Engineer: How does a small protein grip a site that combines exposed backbone, charged side chains and a partly greasy helix, all in competition with water? The target is a Geodermatophilaceae protein containing a regulator of ribonuclease activity B domain.

Target sequence: MGELSLPEQLALTAETVEQNLAHGDQVHAPRPIDHTAAFRARRAAVAAGDELTAAGYRVDGLYRRLLTVWLEFSAMTAVDHATAAAFTEEVVGIVRRHGGRYDGWGGFLVPPDPA

Starting minibinder: DEELRKVVKQAVRLAREILKSKGIKVDSENWGEFKVEGKEVTMFLLEADSEKITLYKAKVILDEEGSIKNSTVT

Modelled complex:
């Protein structure tokens, strides 16, 4: 299928941050943020995972489904506009350098009194 | 909660499959948890293609074992 350009991916990230804010999220509080990316070849996904690990992410999964190799990775991050834009640029860059397609991110909201 | 996080990620994948079965094109997808009440998880989904970003709300019902019993996307 298609693939978003970096500006389009950044626009999606900005809208996601706005939804977090609208739902009362404490966007500056770190929380686990989960990412996914897709590759055509396992070797490419492994190489991307190694670079992501070197950048501070944790690789949580690597599996094939049909013709696609999926890579799951995460980090503890805030999701304010500046932080989310920065990690979006970083992960899209790493994934694309290895020929992958960045699929998106998500995480739980952090309410005003986190447990 | 690591266990709940895994369930929500499964729910996100299922919601994407539901959208695909309806012919909705998704190039990228972000998500956020809205609330969890008992066995019911409600979340928002942002689905994007090269032309637009669309907001959906998803609800996932869990069974007694914590597996997905039912889901809806609106």
């Amino acid at each position: 299928m298609g693939e978003l350009s970096l500006p389009e991916q950044l626009a999606l990230t900005a809208e996601t941050v706005e939804q977090n804010l609208a739902h009362g999220d404490q966007v500056h509080a770190p929380r686990p943020i989960d990412h996914t990316a897709a590759f055509r070849a396992r070797r490419a996904a492994v190489a991307a995972g190694d670079e992501l690990t070197a950048a501070g992410y944790r690789v949580d999964g690597l599996y094939r489904r049909l013709l696609t190799v999926w890579l799951e990775f995460s980090a503890m991050t805030a999701v304010d506009h500046a932080t989310a834009a920065a990690f979006t640029e970083e992960v899209v860059g790493i994934v694309r350098r290895h020929g992958g397609r960045y699929d998106g991110w998500g995480g739980f909201l952090v309410p005003p009194d986190p447990a | 909660d690591e266990e709940l996080r895994k369930v929500v990620k499964q729910a996100v994948r299922l919601a994407r499959e539901i959208l695909k079965s309806k012919g909705i094109k998704v190039d990228s997808e972000n998500w956020g948890e809205f609330k969890v009440e008992g066995k019911e998880v409600t979340m928002f989904l942002l689905e994007a293609d090269s032309e637009k970003i669309t907001l959906y709300k998803a609800k996932v019902i869990l069974d007694e074992e914590g597996s997905i019993k039912n889901s809806t996307v609106t």

Analyst: All structures and outcomes here are computed predictions, untested by experiment. The binder's first strand pairs with a target strand, its helix lies over the target's sheet, and its second and third strands face a target helix.

Engineer: What does glutamine in place of Leu46 do, on the binder's second strand?

Analyst: Computed binding goes down sharply from the start. Leucine rests against the target's helical Glu15, Thr16 and Gln19, whereas the mutant has no reliable placement. A polar amide probably makes a poor cover for the carbon-rich parts of those side chains.

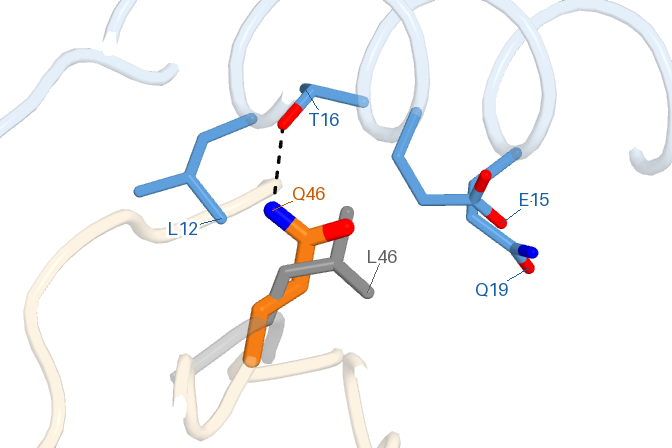
Glutamine (orange) in place of Leu46 (gray), with target Leu12, Glu15, Thr16 and Gln19 (blue). In every panel, a dashed line is a polar contact in that particular model; some don't hold up in repeat predictions, and the text doesn't count them.

Engineer: And asparagine in place of Arg16, in the binder's helix?

Analyst: That mutant is expected to be a much weaker binder. Arginine forms a salt bridge with target Asp103, despite the like charge of target Arg101 nearby. Short, neutral asparagine cannot make that bridge, which may be why the docking becomes uncertain.

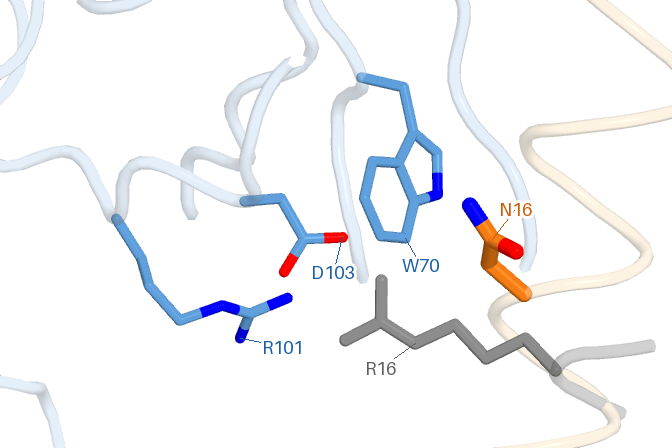
Asparagine in place of Arg16, with target Trp70, Arg101 and Asp103.

Engineer: What about valine in place of Arg5, in the same helix?

Analyst: It is computed to be highly unfavorable. Arginine touches target Pro32 and pairs with target Asp34, though close to target Arg58. The mutant's contacts cannot be trusted, but valine lacks the reach and charge, and generally suits helices poorly.

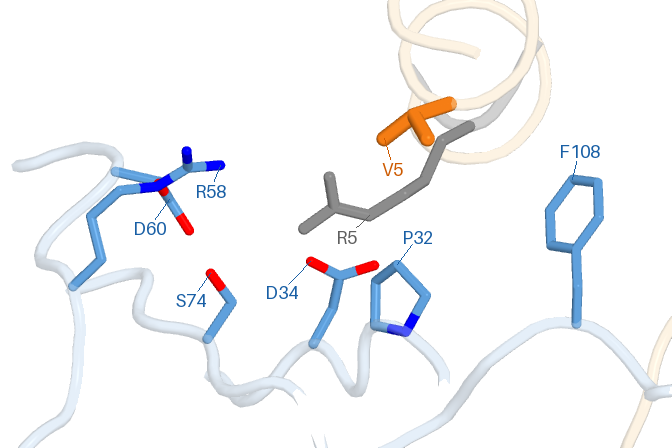
Valine in place of Arg5, overlaid on the earlier pose, with target Pro32, Asp34 and Arg58.

Engineer: How does glutamate in place of Asn30 fare, on the first strand?

Analyst: The mutant is predicted to bind far more weakly. Asparagine nestles against target Leu12, Thr16 and Trp105, hydrogen bonding to Thr16 and the Trp105 backbone. With glutamate, no clear arrangement emerges; extra length and charge probably fit this enclosed spot badly.

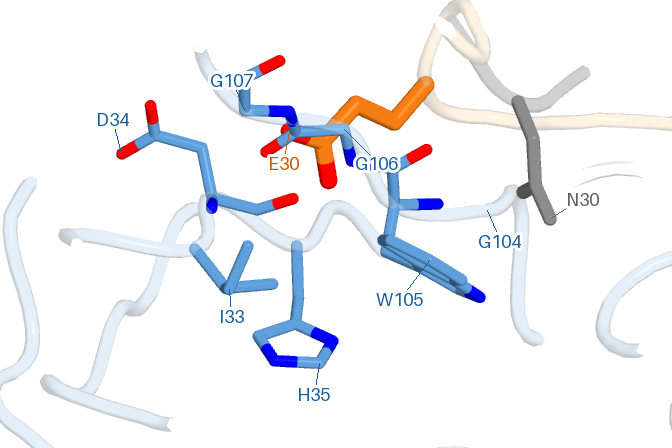
Glutamate in place of Asn30, overlaid on the earlier pose, with target Asp34, His35 and Trp105.

Engineer: And glutamate in place of Lys25, in the loop before that strand?

Analyst: Computed binding goes up, and this mutant becomes the running best. Lysine leans on target Met1, while glutamate has no lasting target contact, so the contacts don't explain the gain. Glu25 is carried forward.

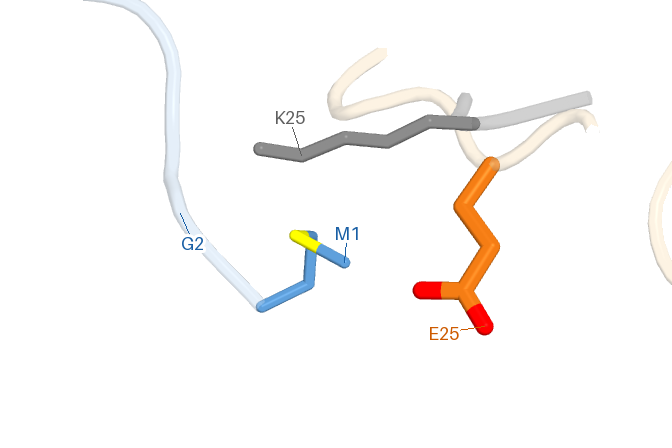
Glutamate in place of Lys25, with target Met1 and Gly2.

Engineer: On that background, what does lysine in place of Leu46 do?

Analyst: It is computed to be strongly unfavorable. In the running best, leucine covers target Leu12 as well as Glu15, Thr16 and Gln19. Lysine could in principle pair with Glu15, yet the mutant finds no convincing fit, suggesting that nonpolar packing matters more.

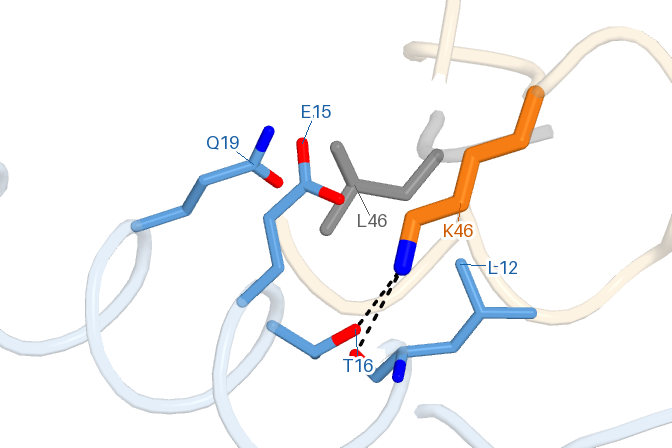
Lysine in place of Leu46, with target Leu12, Glu15, Thr16 and Gln19.

Engineer: What about aspartate in place of Asn30?

Analyst: Computed binding drops steeply, and the binder's position is left in doubt. Aspartate is about asparagine's size, so length alone cannot explain both results here. Both acids add charge and remove the amide donor, probably disrupting the hydrogen bonds to target Thr16 and Trp105.

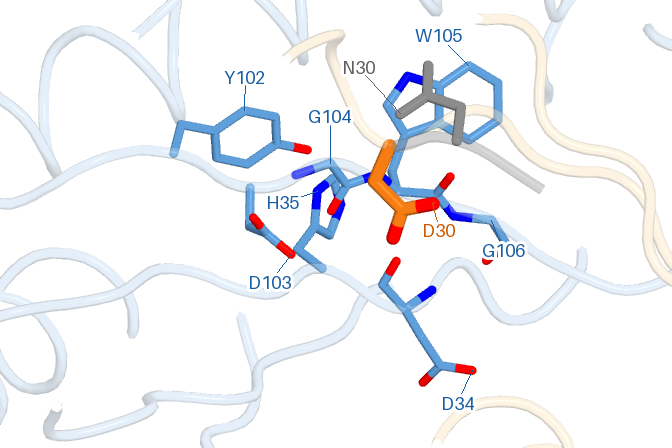
Aspartate in place of Asn30, overlaid on the earlier pose, with target Asp103, Gly104 and Trp105.

Engineer: And arginine in place of Leu46?

Analyst: This mutant is expected to be a far weaker binder. Leucine's packing along the target helix gives way to no dependable interface. Three polar replacements now agree, pointing to a need for a hydrophobic side chain.

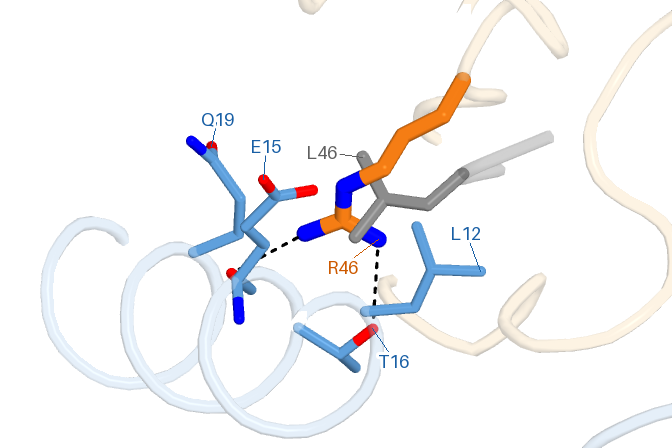
Arginine in place of Leu46, with target Leu12, Glu15, Thr16 and Gln19.

Engineer: What happens with lysine in place of Trp31, on the first strand?

Analyst: It is predicted to bind much more weakly. Tryptophan lies over target Gly106 and Gly107. Lysine keeps the backbone hydrogen bond to target Trp105 and adds one to Gly107, but covers only Gly106. Elsewhere, binder Ala48 reaches target Leu4, and binder Asp27 loses a hydrogen bond to target Gly2. Glycines leave a flat, exposed surface that a broad ring probably covers better.

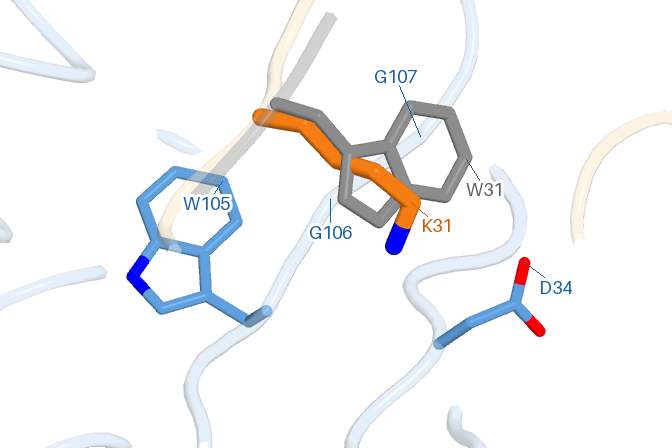
Lysine in place of Trp31, with target Trp105, Gly106 and Gly107.

Engineer: And tyrosine in place of Leu55, on the third strand?

Analyst: Computed binding goes down a long way. Leucine sits against target Gln19, while the mutant cannot be placed with confidence. The larger, rigid ring may not fit beside the target helix.

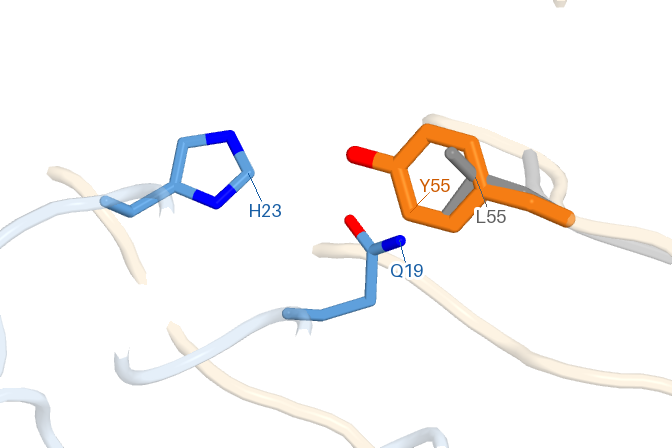
Tyrosine in place of Leu55, with target Gln19 and His23.

Engineer: How about methionine in place of Ala48, on the second strand?

Analyst: The edit is computed to be unfavorable, though less severely than the earlier losses. Alanine touches only target Leu12; methionine also reaches target Leu4 and Glu8, while binder Asp27 loses contact with target Glu3. The added bulk may nudge the target's N-terminal segment aside.

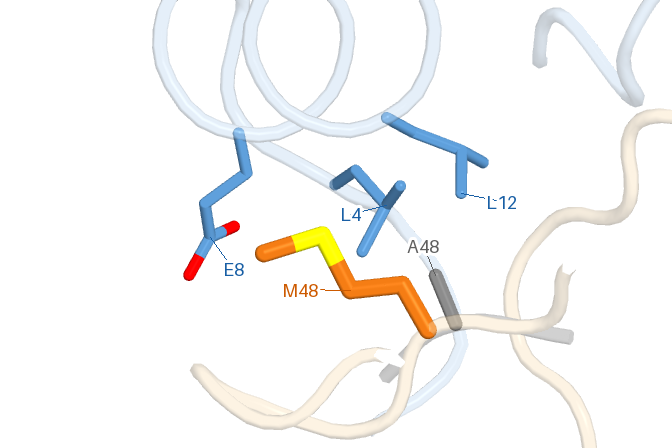
Methionine in place of Ala48, with target Leu4, Glu8 and Leu12.

Engineer: What does asparagine in place of Arg16 do now that the binder carries Glu25?

Analyst: Again the mutant is predicted to bind far more weakly, with no settled docking. The salt bridge to target Asp103 appears to matter in both backgrounds.

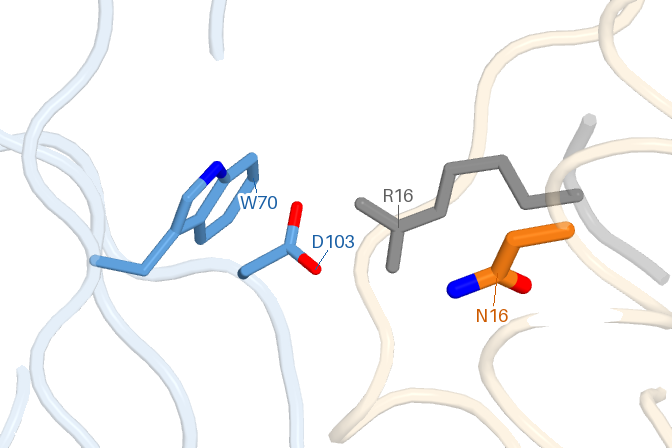
Asparagine in place of Arg16, overlaid on the earlier pose, with target Trp70 and Asp103.

Engineer: And leucine in place of Trp31?

Analyst: Computed binding falls heavily. Leucine's backbone bonds to target Trp105 and Gly107, but the packing over both glycines disappears. Binder Lys9 also loses its salt bridge to target Glu72, and binder Phe44 its contact with target Thr16. Hydrophobicity alone seems no substitute for tryptophan's flat face.

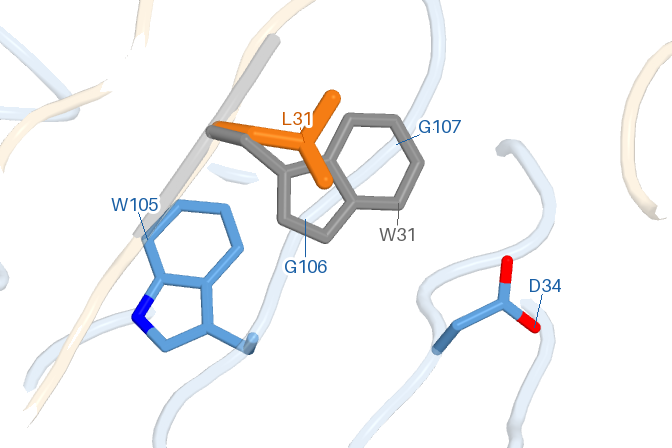
Leucine in place of Trp31, with target Trp105, Gly106 and Gly107.

Engineer: What about methionine in place of Arg5?

Analyst: It is expected to make a much weaker binder. Arginine here lies against target Pro32 and Phe108 and bridges to Asp34; the mutant's placement is unresolved. Methionine is long and comfortable in helices, so the lost charge is the likeliest problem it shares with valine.

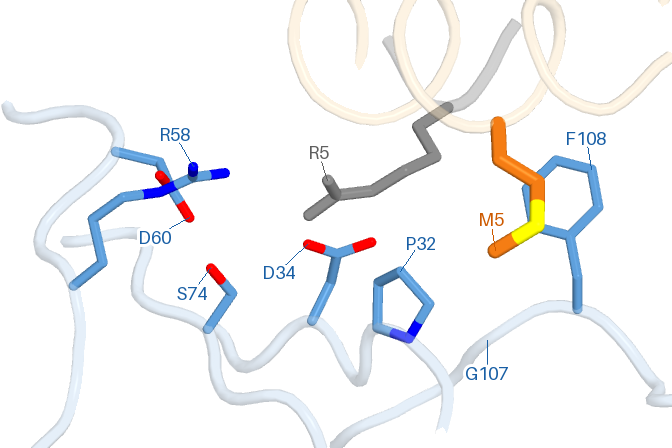
Methionine in place of Arg5, overlaid on the earlier pose, with target Pro32, Asp34 and Phe108.

Engineer: How does valine in place of Glu33 fare, on the first strand?

Analyst: This mutant is predicted to bind more tightly and becomes the running best. Like glutamate, valine makes backbone hydrogen bonds with target Gly107 and Leu109 and touches Phe108. Binder Trp31 gains a backbone bond to target Gly107, and binder Val36 now meets target Phe108. Valine's preference for strands may steady the pairing, while its nonpolar surface suits the ring.

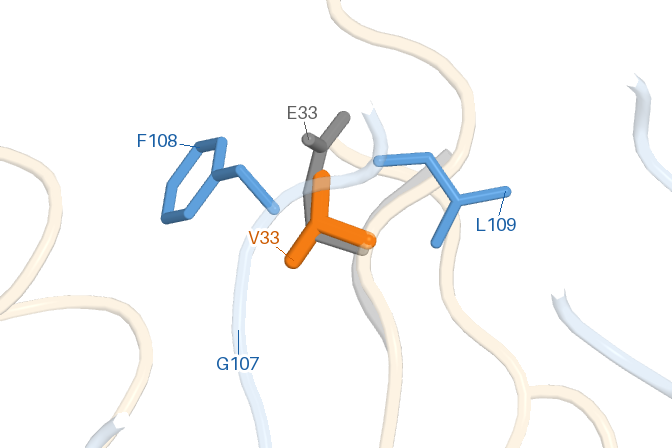
Valine in place of Glu33, with target Gly107, Phe108 and Leu109.

Engineer: And isoleucine in place of Glu29, on the same strand?

Analyst: Computed binding is essentially unchanged, so the edit is not kept. Either residue bonds to target Asp103 backbone to backbone, which may explain the indifference. Binder Trp31 gains contact with target Trp105, without evident benefit.

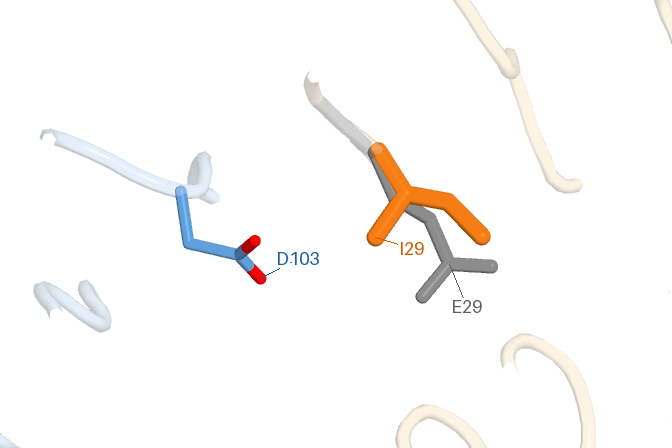
Isoleucine in place of Glu29, with target Asp103.

Engineer: What about isoleucine in place of Ser71, on the fourth strand?

Analyst: The edit is computed to be favorable and joins the running best. Neither residue makes a persistent target contact, so the interface offers no explanation. Isoleucine might stabilize the binder's own sheet.

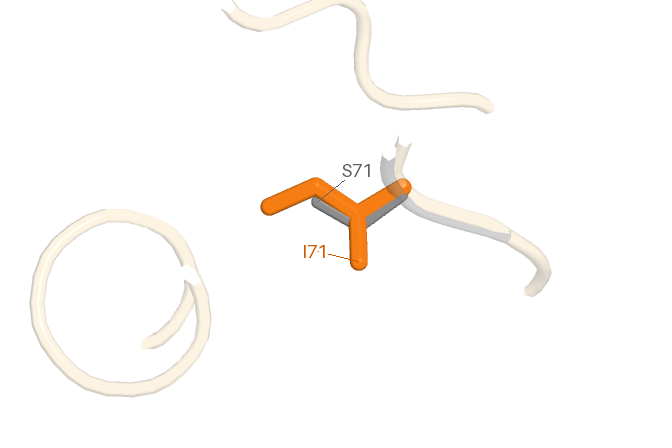
Isoleucine in place of Ser71, with no target residue near enough to draw.

Engineer: Which design comes out best overall?

Analyst: The one carrying Glu25, Val33 and Ile71, which is predicted to bind far more tightly than the start.

Its sequence: DEELRKVVKQAVRLAREILKSKGIEVDSENWGVFKVEGKEVTMFLLEADSEKITLYKAKVILDEEGSIKNITVT

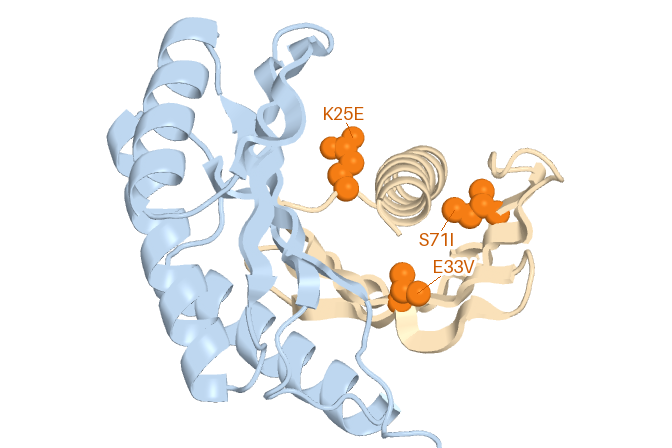
The whole final complex, with the target pale blue, the binder pale orange and the changed side chains as orange spheres.

Engineer: So what does this target want from a binder?

Analyst: The predictions favor a strand paired with the target's backbone from Asp103 to Leu109. On that binder strand, they favor a neutral amide at Asn30, a broad aromatic ring at Trp31 and a nonpolar strand former at Val33. In the binder's helix, they favor long, positive Arg5 and Arg16, reaching target Asp34 and Asp103.

Against the target helix, they favor modestly sized hydrophobic side chains at binder Leu46, Ala48 and Leu55. The binder changes they argue against are acids at position 30, smaller side chains at 31, neutral ones at 5 or 16, polar ones at 46, and extra bulk at 48 or 55.